# Nanobody design against a Faustovirus ubiquitin-like domain

An arginine projects from a helix of the target, a ubiquitin-like domain-containing protein from Faustovirus, near a strand that carries a phenylalanine. The binder is a 116-residue nanobody, numbered sequentially along its chain. All structures and outcomes here are computed, so real binding may differ.

Target: MQIFTKGLYKGTFDVRGEVLWCDLIGAIIKRIPCATLDDIYVVYNGRCVDTDSRQTLTQIGLKDCATIDIFGRMRGSCVKCKTTDKK

Starting nanobody: QVQLVESGGGLVQPRGSLRLSCAASGFTVSSYDMSWYRQAPGKEREMVSTIFGSIGGTNYSDSVKGRFTISRDNAKNTVYLHMNSLKPEDTAVYYCNADDGKYSPWGQGTQVTVSS

Structure prediction before any mutation:
């Protein structure tokens, strides 16, 4: 399936639906200079999806030509995520 | 020892095509994320495309999406970049690398020149 990214990394990934979400996010973070998993959050269809989820892309509900948004982490920026102030 | 040799560059007319090759030795290309980068004179090196060993599949930058195709031949331990619809702005030295330079040294690259 084709997955488009926006935000901190803009690109196209062509991957299998059986790929784990956390593994896709790991590949994306490598494309973002000076970023770690603690520095980003990811949104799909208005939902913040945990970067460490071990669900497959199809279990997350991604379809061919899906777009995901990669944001820099800010406390309280994702309404659907439970966020806490952390250092 | 880990080694990558880029080849297949040359002079091509606009809208032309080229296929670049990245022959690897000392490691198995399918076990690593193999990337093509390019560097034009006076510019910083930029990522063009990756074929993943980690998750499988591919990634392309927006500047080459739809025009370039990355592929891998595991039997020959070689990664290819098939470039179509070439533009003068694609003129650069092209490099391949494993794990974004963290595993393999940078080679000398192969020059691609698209005439105007």
């Amino acid at each position: 399936m084709q997955i488009f990214t926006k935000g901190l990394y803009k690109g196209t990934f062509d991957v299998r639906g059986e790929v784990l979400w956390c593994d896709l996010i790991g590949a994306i973070i490598k494309r973002i200079p000076c970023a770690t998993l603690d520095d980003i959050y990811v949104v799909y269809n208005g939902r913040c999806v945990d970067t460490d989820s071990r669900q497959t892309l199809t279990q997350i509900g991604l379809k061919d030509c899906a777009t995901i948004d990669i944001f820099g982490r800010m406390r309280g920026s994702c309404v659907k995520c439970k966020t806490t102030d952390k250092k | 020892q880990v080694q990558l040799v880029e080849s297949g560059g040359g002079l091509v007319q606009p809208r032309g095509s080229l296929r670049l090759s990245c022959a690897a030795s000392g490691f198995t290309v399918s076990s690593y994320d193999m990337s093509w980068y390019r560097q034009a004179p006076g510019k910083e090196r930029e990522m063009v495309s990756t074929i993943f060993g980690s998750i499988g599949g591919t990634n392309y930058s927006d500047s080459v999406k739809g025009r370039f195709t990355i592929s891998r031949d595991n039997a020959k331990n070689t990664v290819y970049l098939h470039m179509n619809s070439l533009k003068p702005e694609d003129t650069a030295v092209y490099y391949c690398n494993a794990d974004d330079g963290k595993y393999s040294p940078w080679g000398q690259g192969t020059q691609v020149t698209v005439s105007s």

At the start, the binder's CDR2 lies along target residues T12 to D14, while its M47, T50, N59 and D100 meet the arginine, R31. Each mutant is made from, and compared with, the best design so far, called the incumbent. Edited positions always belong to the binder.

Mutant 1. With I55Y+D100Y, predicted affinity falls. I55 in CDR2 packs against target V19 and D23, and D100 in CDR3 forms a salt bridge with R31. The tyrosines add bulk and remove a charge, but the mutant has no reliable pose, and neither edit can be blamed alone.

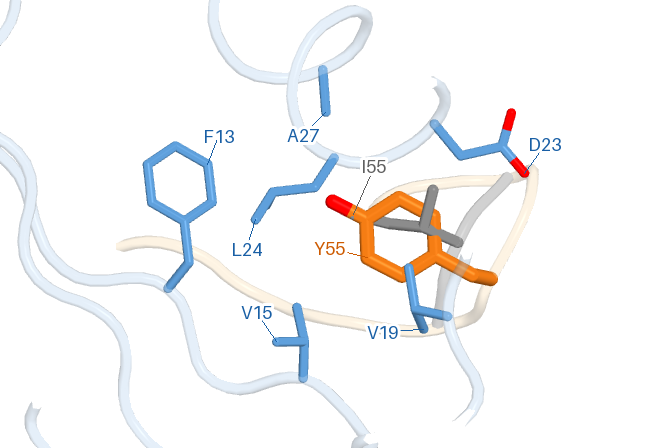
I55Y near target V19, D23, L24 and A27, with the old side chain gray, the new one orange and target residues blue. Dashes in these pictures mark polar contacts in a single prediction; some don't hold up in repeat predictions, and the text doesn't count them.

Mutant 2. I55V is predicted to be deleterious, and no dependable pose emerges. Valine keeps isoleucine's branching but is one carbon shorter, so it may fail to reach target V19 and D23.

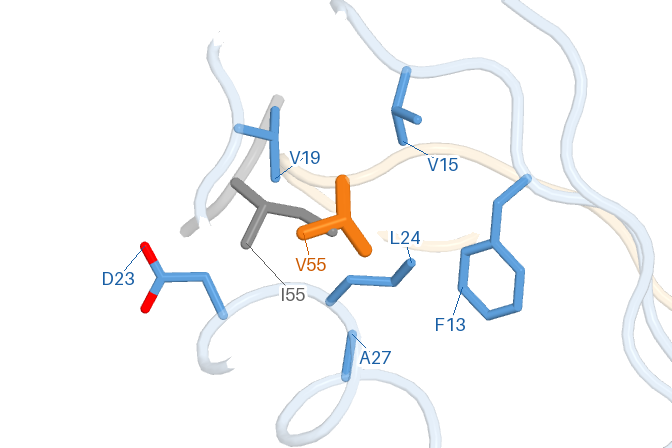
I55V beside target V19, D23, L24 and A27.

Mutant 3. I55H lowers predicted affinity. The model cannot place this binder with confidence. A flat, polar ring is probably a poor substitute for an aliphatic chain against target V19.

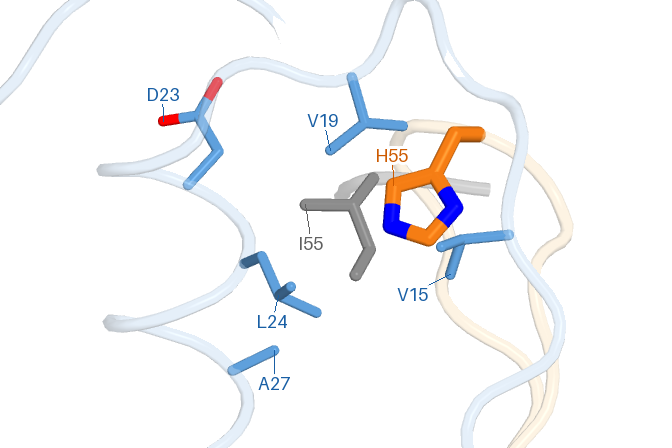
I55H laid onto the earlier design's pose, near target V19 and D23.

Mutant 4. For I55L, the predicted effect is deleterious, again with an uncertain pose. Leucine matches isoleucine in size and hydrophobicity, which suggests that shape matters against target V19 and D23. The starting design remains the incumbent.

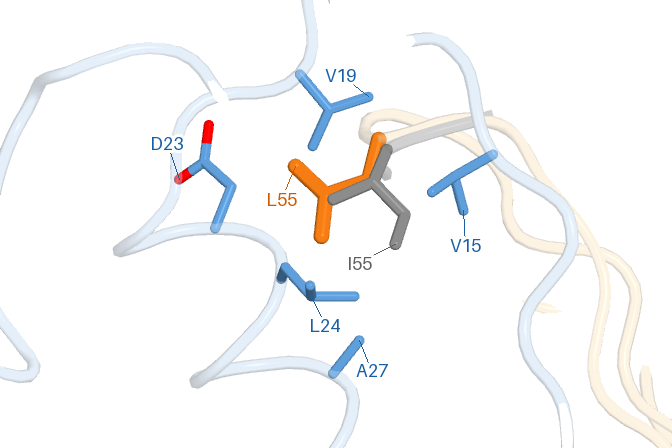
I55L laid onto the earlier design's pose, near target V19 and D23.

Mutant 5. D100N is predicted to be beneficial and becomes the incumbent. The salt bridge to target R31 disappears, and the neutral N100 makes no lasting contact. Elsewhere, binder D99 replaces D33 as the partner of target K30, N59 packs against R31, and D62 gains a backbone hydrogen bond to K10. The benefit may come from this rearrangement, since N100's own contacts do not explain it.

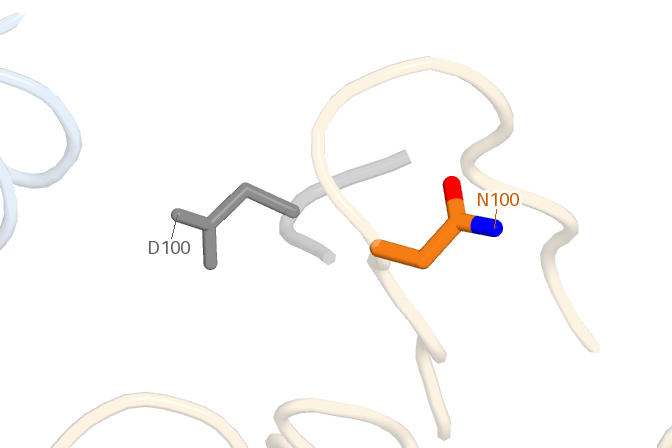
D100N, with the old binder laid onto the new pose and no target residue close enough to draw.

Mutant 6. With G57A+N59F, predicted affinity rises sharply, and both edits are carried forward. G57 only grazes target D14, whereas A57 packs against F13 and V15. F59 gives up asparagine's hydrogen bonds to target Y9, R31 and the T12 backbone, and lies across the whole stretch from Y9 to F13. R31 trades binder M47 and T50 for hydrogen bonds with S35 and Y37, and D33 regains K30. Broader nonpolar packing plausibly drives the gain, though this mutant cannot apportion it between the edits.

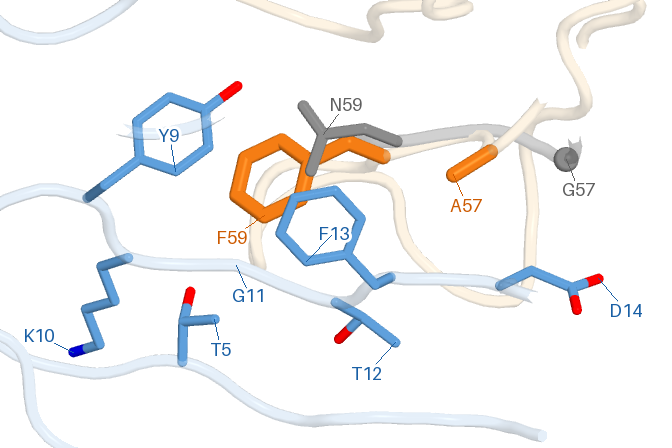
G57A+N59F along target residues Y9 to D14.

Mutant 7. S35T+F52L is predicted to be strongly deleterious. In the incumbent, S35 in CDR1 hydrogen-bonds to target R31, and F52 in CDR2 nestles among Y9, F13, A27 and R31. The mutant has no trustworthy pose. Leucine may underfill that space, or threonine's extra methyl may crowd the arginine.

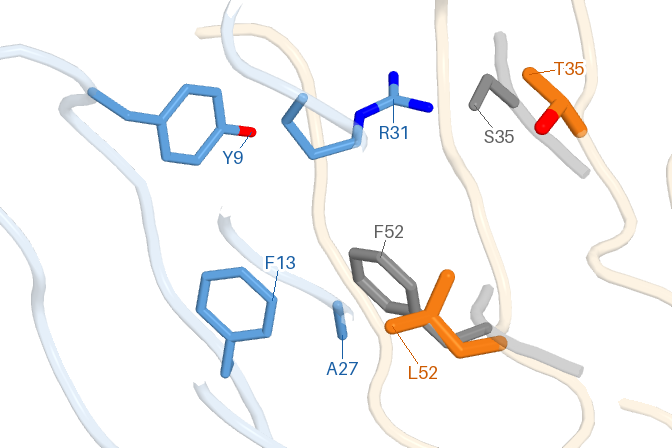
S35T+F52L near target Y9, F13, A27 and R31.

Mutant 8. Predicted affinity falls steeply with T58K+F59S. K58 keeps the backbone hydrogen bond to target D14. S59 hydrogen-bonds to Y9 but packs only against F13, while binder F52 loses Y9 and A57 loses F13. Removing the ring is the likelier cause, although the edits are not separated.

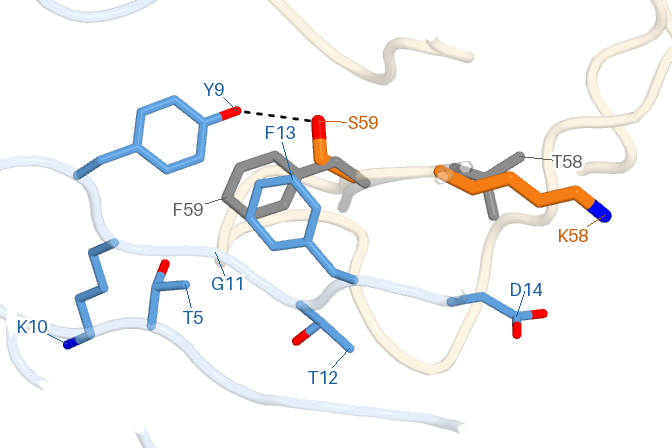
T58K+F59S along target residues Y9 to D14.

Mutant 9. T58I+F59L also brings a large fall in predicted affinity. The backbone bond to target D14 again survives. L59 touches Y9, G11, F13 and R31 but misses K10 and T12, and binder F52 loses Y9 and R31. Hydrophobicity alone seems insufficient at position 59, though I58 may share the blame.

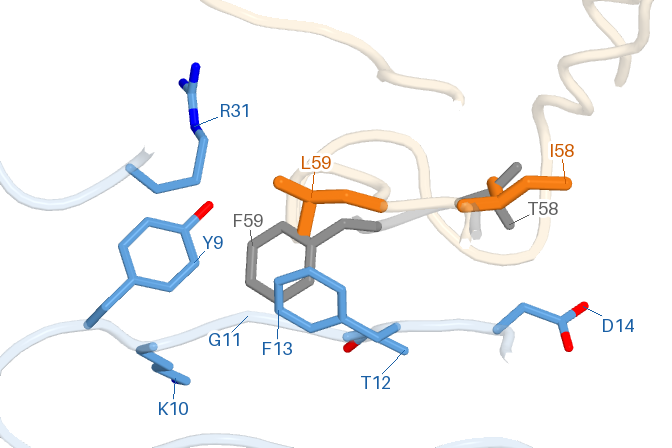
T58I+F59L near target Y9 to D14 and R31.

Mutant 10. G56P raises predicted affinity and joins the incumbent. Glycine has no stable contact here, whereas proline packs against target V19 and may also stiffen CDR2. Target R31 loses its hydrogen bond to binder S35 but gains packing and a salt bridge with D33.

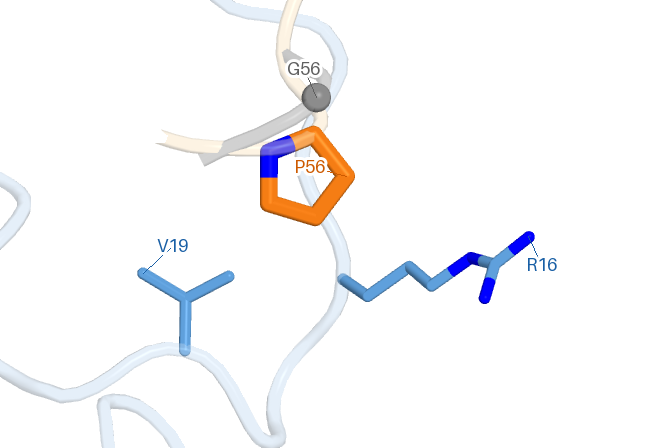
G56P beside target R16 and V19.

Mutant 11. The predicted effect of F52H+F59W is strongly deleterious. Of phenylalanine's partners on the target, H52 keeps only F13. W59 hydrogen-bonds to Y9 but no longer covers K10 or T12, and binder A57 loses F13. Both replacements are aromatic, so ring size and polarity appear to matter at one or both positions.

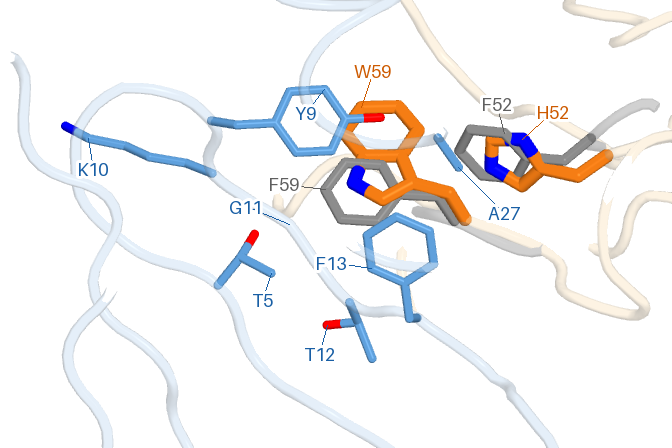
F52H+F59W near target Y9 to F13 and A27.

Mutant 12. With S35G+I55S, predicted affinity falls a long way, and the pose is unresolved. In the incumbent, S35 only brushes target R31, while I55 packs against V19, D23, L24 and A27. Shrinking I55 to a polar stub is the more plausible cause, in line with the single edits there, but glycine could also loosen the binder.

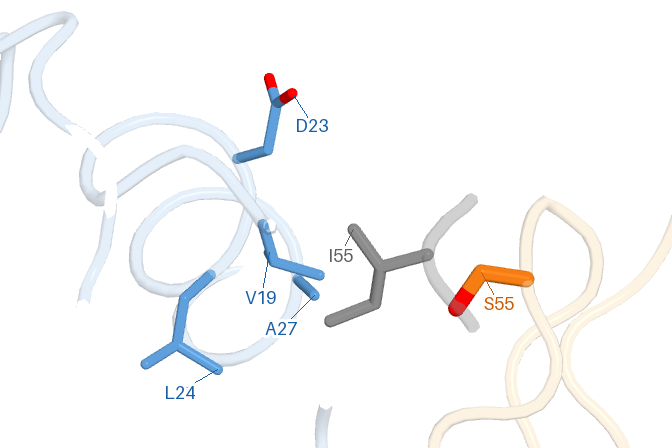
I55S laid onto the earlier design's pose, near target V19, D23, L24 and A27.

Mutant 13. F52D+A57F is predicted to be highly deleterious, with no credible pose. Aspartate puts a charge where F52 packs among target Y9, F13, A27 and R31. Phenylalanine may be too large for the spot A57 fills against F13 and V15. Either could account for the result.

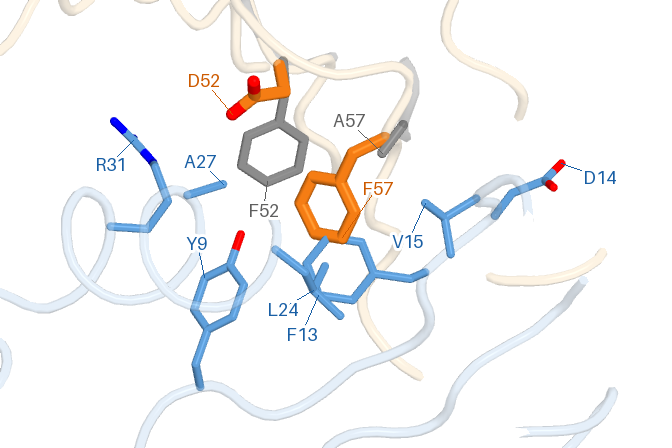
F52D+A57F laid onto the earlier design's pose, near target Y9, F13, V15, A27 and R31.

Mutant 14. F52S cuts predicted affinity sharply and leaves the pose in doubt. This single edit shows how much the model depends on F52, probably because its ring bridges the target's Y9 and F13 to A27 and R31 on the helix.

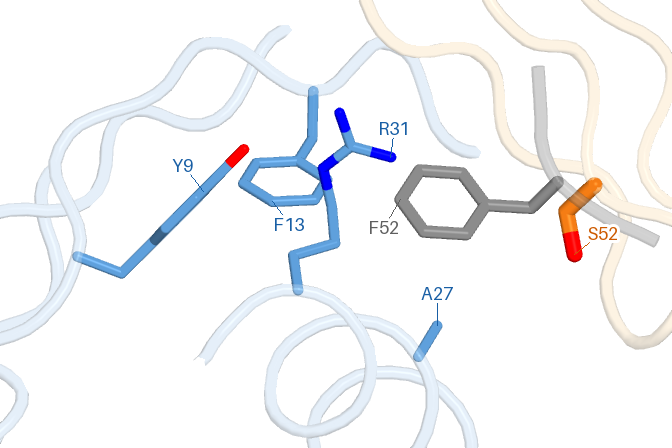
F52S among target Y9, F13, A27 and R31.

Mutant 15. D33A causes a large fall in predicted affinity, and the model finds no convincing pose. D33 in CDR1 packs against target R31 and forms a salt bridge with it. Alanine cannot balance that charge, which likely explains the loss.

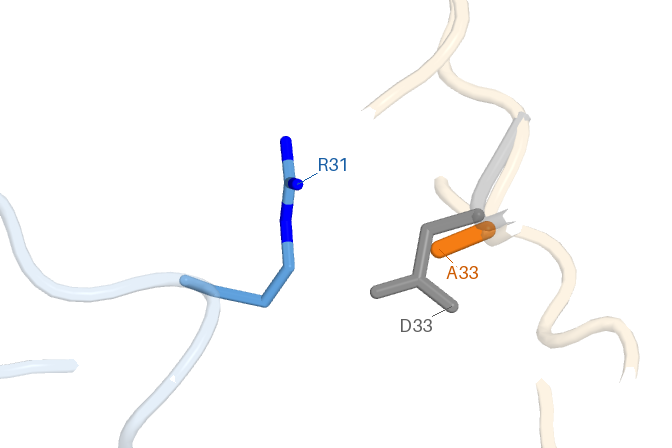
D33A laid onto the earlier design's pose, near target R31.

Mutant 16. F59N, a return to the starting residue, is predicted to be strongly deleterious. Asparagine recovers hydrogen bonds to target Y9 and the T12 backbone but packs only against F13. Binder A57 loses F13, and R31 swaps D33 for S35. This edit isolates position 59, where broad ring packing appears to outweigh hydrogen bonding.

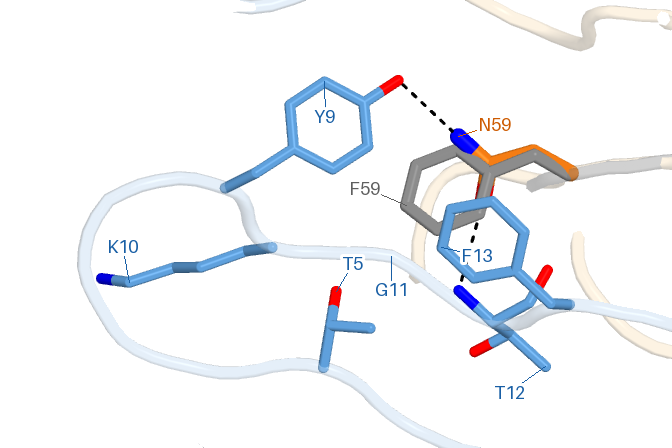
F59N along target residues Y9 to F13.

The best design overall is mutant 10, which carries G56P+G57A+N59F+D100N. Its modelled interface is confident, and its predicted affinity is far above that of the start.

Final nanobody: QVQLVESGGGLVQPRGSLRLSCAASGFTVSSYDMSWYRQAPGKEREMVSTIFGSIPATFYSDSVKGRFTISRDNAKNTVYLHMNSLKPEDTAVYYCNADNGKYSPWGQGTQVTVSS

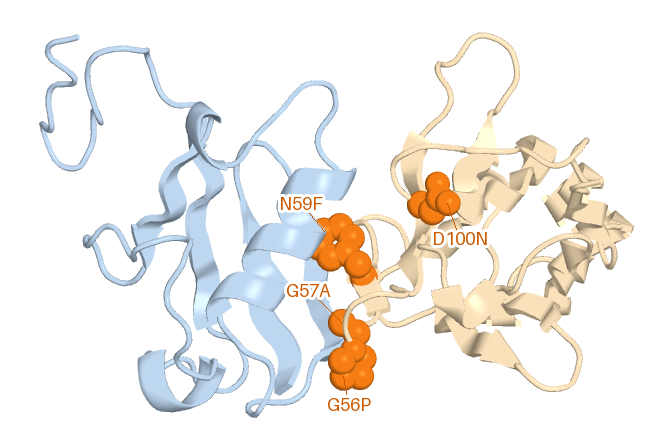
The final complex, with the target pale blue, the binder pale orange and side chains that differ from the start as orange spheres.

Against this target, the predictions favor a closely fitted, nonpolar CDR2. They call for phenylalanine at binder position 52, between target F13 and the helix, and at 59, across Y9 to F13. Isoleucine at 55 and proline at 56 cover target V19, and alanine at 57 fits against F13 and V15. Binder T58 and Y60 align the strand through backbone hydrogen bonds to target D14 and T12, while framework D62 pairs with K10 and K65 packs against F4 and T12.

Target R31 is best met by an aspartate at binder position 33, supported by D99 and Y37, with neutral asparagine preferred over aspartate at 100. The predictions argue against removing the charge at 33, replacing either phenylalanine with a small polar residue, or exchanging I55 even for its close relatives valine and leucine.